# Reading a minibinder's interface with a phage gp6-like connector protein

The starting design was a helical minibinder of 92 residues, set against a phage gp6-like head-tail connector protein from Hyphomicrobiales.

Target sequence: MALSLDDLKAHANITGDADDAVLARLLAAATKHVERVLGFPLDDTDELPEGAPADLEQAVYLLAAHWFENRETALVGLTTQPLPFGVADILAEHRRYTFG

Starting binder: SNSFDEEFLQLMYEIVVDEVLKGIKALEKGDEEIVERVKKIYKLSKKQLKKILKFYKKNYPKKLSYEDFSKDEIDDFIDYIKKVYAGGDDDQ

The binder's first helix lay along the target's Val22, Arg25, Leu26 and Trp67, with binder Phe4 against target His33 and Arg36. Its second helix and the following loop met target Asp19, Arg71 and Glu72, while its fourth helix covered Leu75 and Val76.

All structures and binding effects here were computed, and none was measured. Each variant was built on the baseline, the best design up to that point.

## 1. Y13V, I15L, E19L

Under these substitutions, the interface was predicted to become much weaker. Binder Tyr13 had touched target Ala74, Ile15 had rested on Val22 and Leu26, and Glu19 had formed a salt bridge with Arg71. Leucine cannot replace that charge pairing, but the variant had no reliable modelled placement, so the cause remained uncertain.

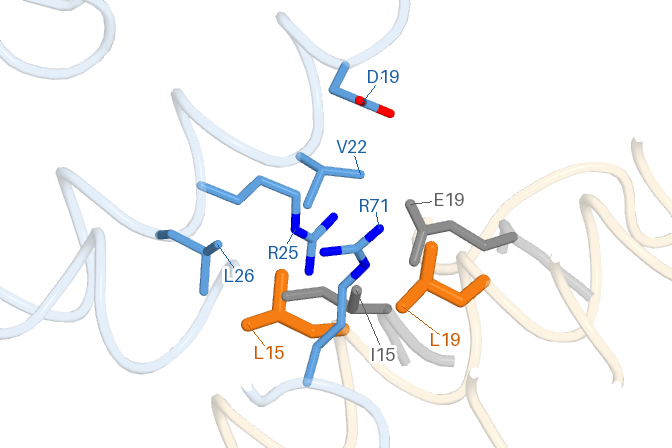
I15L and E19L near target Asp19, Val22, Arg25, Leu26 and Arg71, with old side chains gray, new ones orange and target residues blue. Throughout, dashed lines are the polar contacts of just the one model drawn; some don't hold up in repeat predictions, and the text doesn't count them.

## 2. S3Y, F4Y, L11V

Predicted affinity for this combination improved. In the binder's N-terminal loop, Tyr3 reached target Gln81 and Pro82, where serine had made no lasting contact. Tyr4 left phenylalanine's site for Leu63, Trp67, Gln81 and Leu83, hydrogen bonding to Trp67. Binder Asp5 took over at His33 and Arg36, and Val11 settled on Ala29, which leucine had only grazed.

The broader contact plausibly helped, though no substitution could be credited alone. This became the baseline.

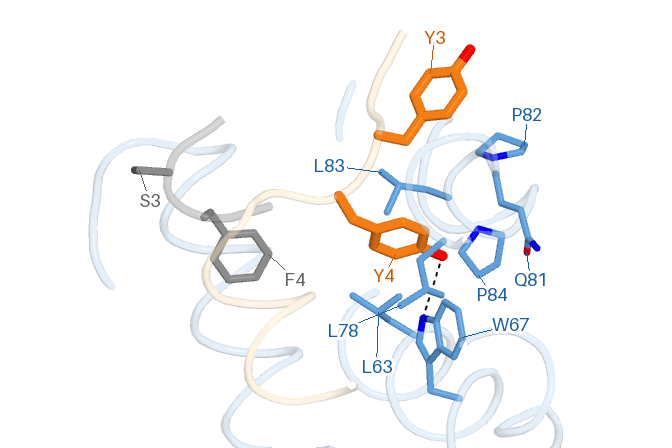
F4Y and S3Y near target Leu63, Trp67 and Gln81 to Pro84, with the old binder overlaid on the new pose.

## 3. Y3W, D5L, Y66K

This set seemed to diminish modelled affinity sharply. Binder Trp3 moved from target Gln81 and Pro82 to Arg36. Leu5 lay against Thr79, giving up aspartate's hydrogen bond to His33 and salt bridge to Arg36. In a later binder loop, Lys66 put positive charge beside target Arg25, where tyrosine had packed. Lost polar pairing and added repulsion could both have contributed.

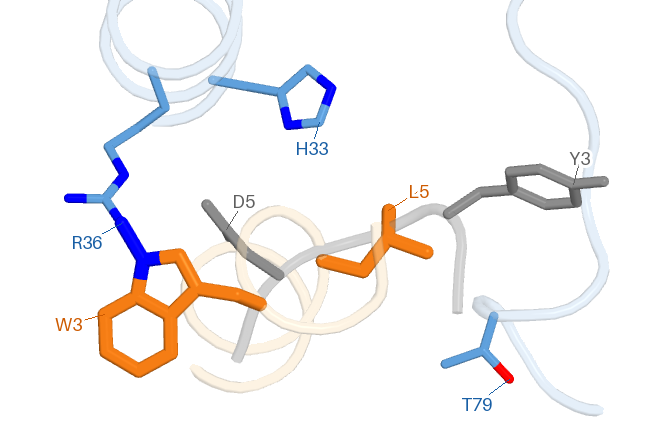
Y3W and D5L with target His33, Arg36 and Thr79, the old binder overlaid on the new pose.

## 4. N2L, E19R, K43G

With these changes, the computed association deteriorated badly, leaving no dependable pose. Binder Asn2 had lacked a stable contact, but Glu19 had paired with target Arg71, and loop residue Lys43 had leaned on Glu72. Arginine might repel Arg71, and glycine offers Glu72 no side chain, though neither explanation could be checked.

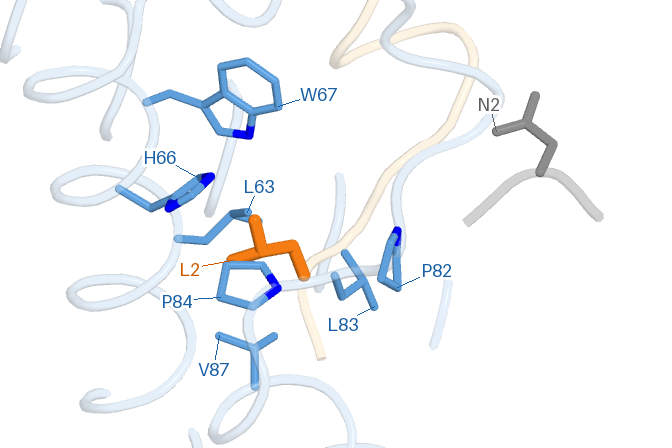
N2L near target Leu63, His66, Trp67 and Leu83, with the variant overlaid on the earlier pose.

## 5. N2E, Y3S, K82Q

When these were applied, predicted binding stayed roughly flat. Binder Glu2 gained contact with target Leu83, while Ser3 surrendered tyrosine's hold on Gln81 and Pro82. On the fourth helix, Gln82 kept lysine's contact with Leu75 and added a hydrogen bond to the Ala74 backbone. Either the gains offset the loss, or Tyr3 mattered little here. The baseline was kept.

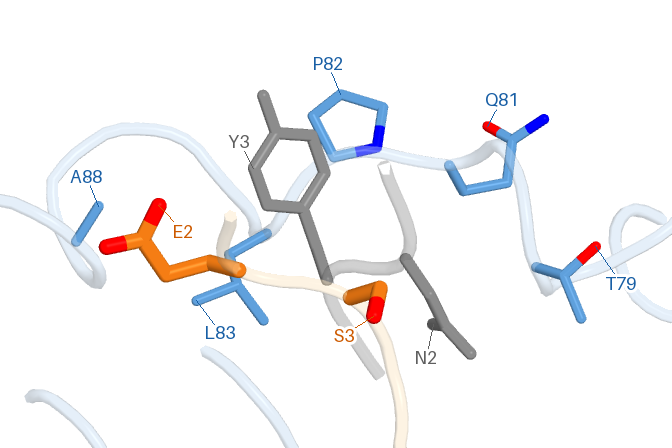
Y3S and N2E near target Thr79, Gln81, Pro82 and Leu83.

## 6. D5E, L44F

Modelling suggested that, upon D5E and L44F, the binder lost much of its affinity. Its Glu5 preserved the salt bridge to target Arg36 but no longer engaged His33, and neighbouring Tyr3 came off Gln81 and Pro82. Loop residue Phe44 met target Leu75 more fully than leucine had. Glutamate's extra methylene may have disturbed the N-terminal fit, although Phe44 could not be excluded as the cause.

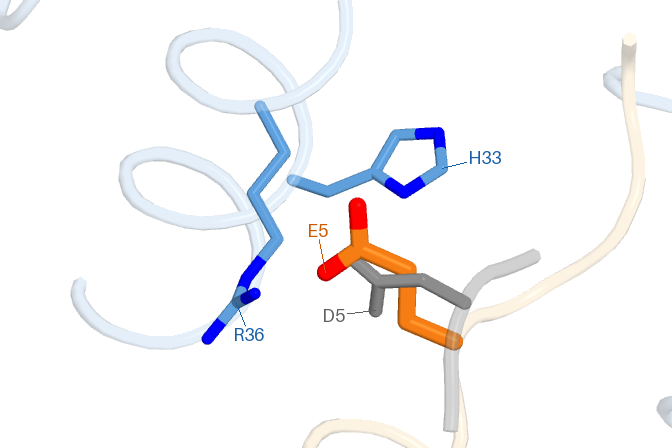
D5E beside target His33 and Arg36.

## 7. I15Y, I81M

Under this pair, the interface was expected to become far weaker. Binder Ile15 had nestled among target Val22, Arg25 and Leu26, whereas tyrosine touched Val22 and Arg71. Met81 kept isoleucine's contact with Leu75. The ring may have fitted the first helix's site poorly, and binder Tyr3 and Tyr4 also lost packing.

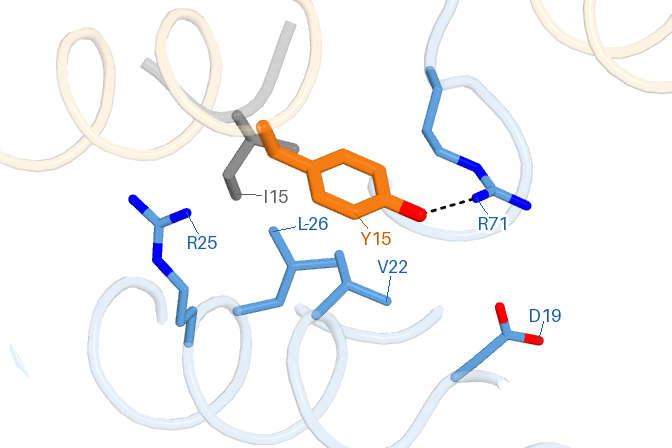
I15Y among target Asp19, Val22, Arg25, Leu26 and Arg71.

## 8. F8T, E14G

Computed affinity for these first-helix substitutions improved. Binder Phe8 had touched target Ala29, His33, Leu63 and Trp67. The smaller threonine kept Trp67 and hydrogen bonded to Arg36. Gly14 gave up glutamate's salt bridge to Arg25.

Meanwhile, binder Tyr3 gained packing against His66 and Trp67 and a hydrogen bond to His66, while Tyr4 lost its bond to Trp67. Removing the Phe8 ring may have let the loop settle differently, but the substitutions were not tested separately. Both were carried into the new baseline.

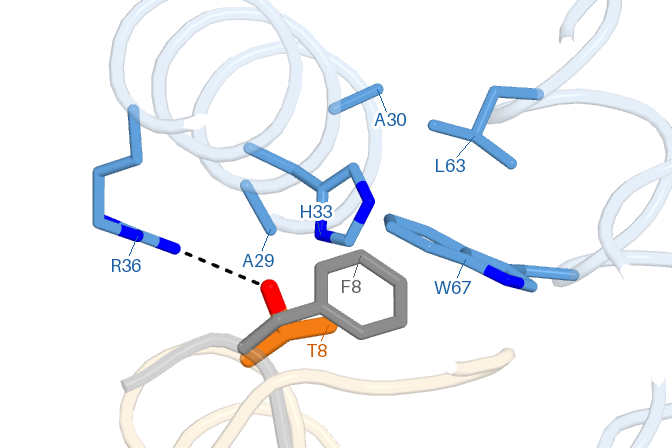
F8T among target Ala29, His33, Arg36, Leu63 and Trp67.

## 9. S1A, E7I, I15V

These substitutions seemed to reduce predicted affinity greatly. Binder Ala1 packed against target Val37 and Leu83, which serine had merely brushed. On the first helix, Ile7 still touched Arg36 but could not form glutamate's salt bridge, and the shorter Val15 no longer reached Leu26. Those losses probably outweighed the terminal gain.

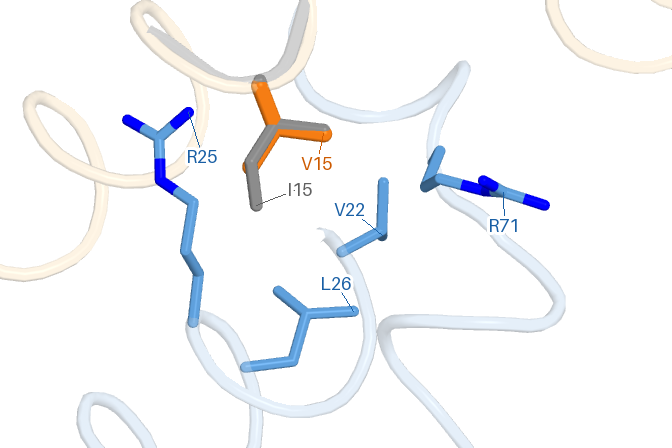
I15V near target Val22, Arg25, Leu26 and Arg71.

## 10. S1Q, I41D

With S1Q and I41D, the modelled association deteriorated. Binder Gln1, like serine, scarcely touched the target. On the second helix, Asp41 kept isoleucine's contact with target Arg71 and added a salt bridge. However, binder Tyr3 lost His66 and Trp67, a shift the local contacts did not explain.

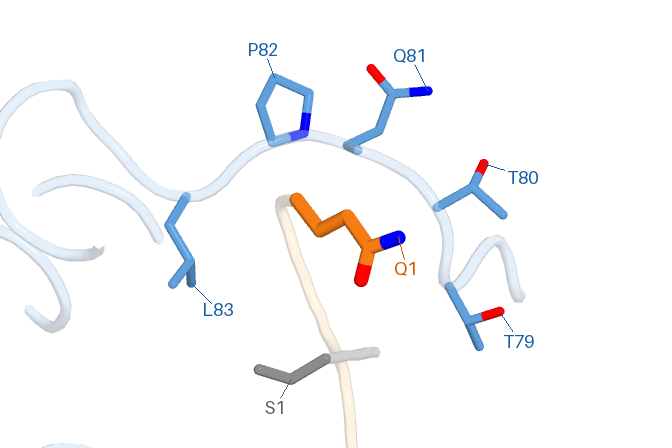
S1Q near target Thr79 to Leu83, with the old binder overlaid on the new pose.

## 11. K43N, Y85M

When this pair was introduced, predicted binding went down. Binder Asn43 lost lysine's salt bridge to target Glu72. On the fourth helix, Met85 held Leu75 but missed Val76, both of which tyrosine had covered. The lost charge, the narrower hydrophobic contact or both could have been responsible.

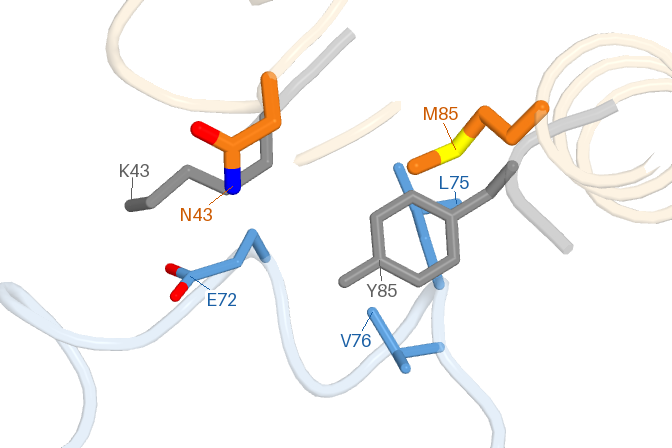
Y85M and K43N near target Glu72, Leu75 and Val76.

## 12. K43H, Y85L

Modelling suggested that the binder lost affinity with these substitutions. Its His43, shorter than lysine and usually uncharged, hardly reached target Glu72, and Leu85 met Leu75 without Val76. This echoed the previous variant, again without separating the positions.

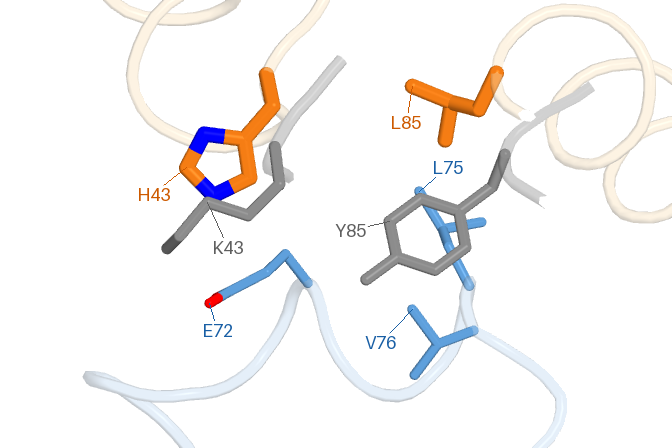
Y85L and K43H near target Glu72, Leu75 and Val76.

## 13. D75K, K82Q, Y85R

Under these fourth-helix changes, the interface was predicted to become weaker. Binder position 75 stayed clear of the target, and Gln82 again bonded to the target's Ala74 backbone. Arg85 formed a salt bridge with Glu72 but lost Val76, while binder Tyr3 left His66 and Trp67. The new polar bonds apparently did not compensate.

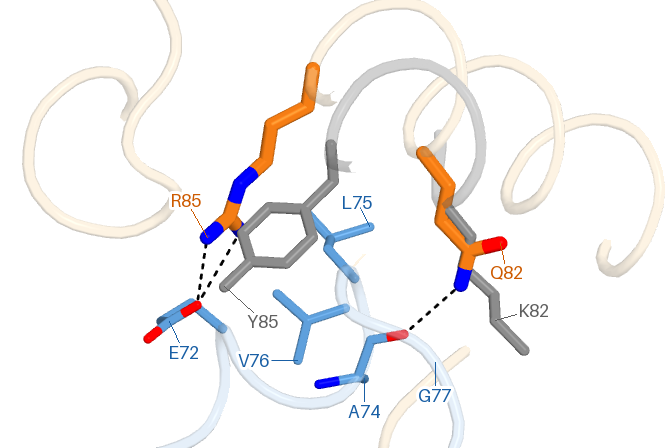
Y85R and K82Q near target Glu72, Ala74, Leu75 and Val76.

## 14. Y3F, E19Q

Predicted affinity for this pair was compromised. Binder Phe3 packed widely, from target Leu63 and Trp67 to Pro84, but lacked tyrosine's hydrogen bond to His66 and its backbone bonds to Thr79 and Gln81. Gln19 removed a like-charge approach to target Asp19 but reduced the Arg71 salt bridge to a hydrogen bond. The lost polar interactions may have been worth more than the extra packing.

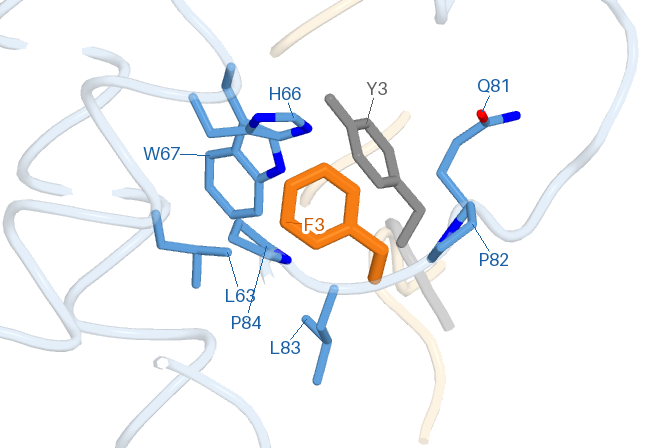
Y3F among target Leu63, His66, Trp67 and Gln81 to Pro84.

## 15. V11S, R37M, K82L

This combination seemed to lower computed affinity steeply. Binder Ser11 only skimmed target Ala29, where valine had packed. On the second helix, Met37 left the interface, losing arginine's salt bridge to Asp19 along with its like-charge approach to Arg71. Leu82 added Val76 to its Leu75 contact, which apparently could not offset those losses and binder Tyr3's departure from His66 and Trp67.

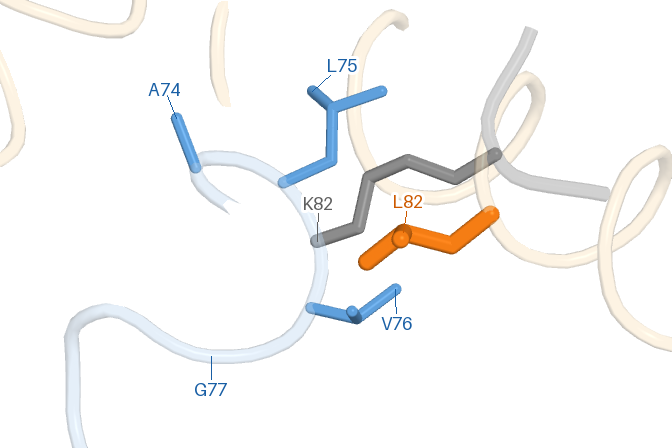
K82L near target Ala74, Leu75, Val76 and Gly77.

## 16. V11A, D79N, G87E

With these substitutions, the predicted association deteriorated. Binder Ala11 largely lost valine's contact with target Ala29, and Tyr3 again left His66 and Trp67. Fourth-helix positions 79 and 87 had no lasting target contact before or after. That made position 11 the likeliest cause, though indirect effects remained possible.

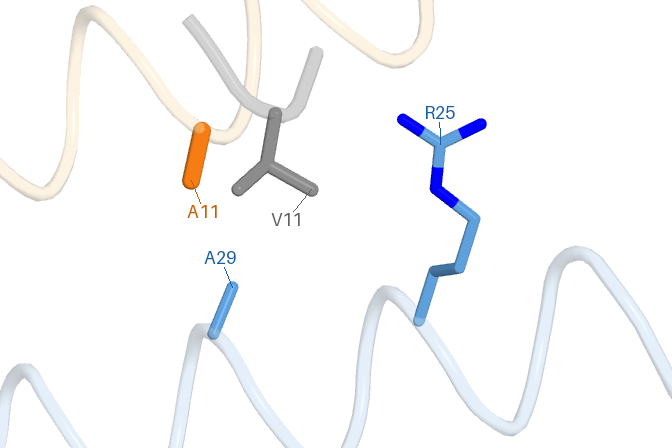
V11A beside target Arg25 and Ala29.

## What this target wants

The best design was variant 8, carrying S3Y, F4Y, F8T, L11V and E14G. It was predicted to bind far better than the start, with a confidently modelled interface.

Final binder: SNYYDEETLQVMYGIVVDEVLKGIKALEKGDEEIVERVKKIYKLSKKQLKKILKFYKKNYPKKLSYEDFSKDEIDDFIDYIKKVYAGGDDDQ

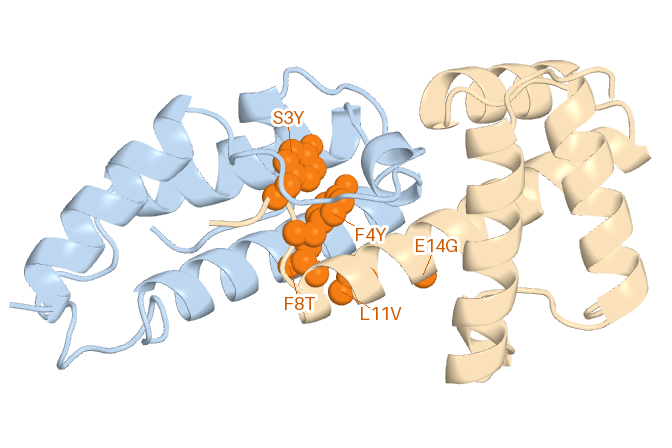
The final complex, with the target pale blue, the binder pale orange and side chains that differ from the start shown as orange spheres.

Because substitutions came in groups, these preferences are inferences. At the binder's N-terminus, the predictions favored tyrosines at 3 and 4 around target Trp67, with Tyr3 bonding to His66 once the small, polar Thr8 was present. Along the first helix, they favored branched hydrophobic side chains of the right size: Val11 on target Ala29, and Ile15 on Val22 and Leu26. On the fourth helix, they favored the broad ring of Tyr85 across target Leu75 and Val76.

The predictions also favored keeping particular charge pairs: binder Asp5 and Glu7 with target Arg36, binder Glu19 with target Arg71, binder Arg37 with target Asp19, and binder Lys43 with target Glu72. The Glu14 bridge was expendable, and variants with new bridges from positions 41 or 85 fared worse.

On this evidence, the changes to avoid are shrinking Val11, replacing Ile15 or Tyr85, lengthening Asp5, and neutralizing or reversing the retained charges.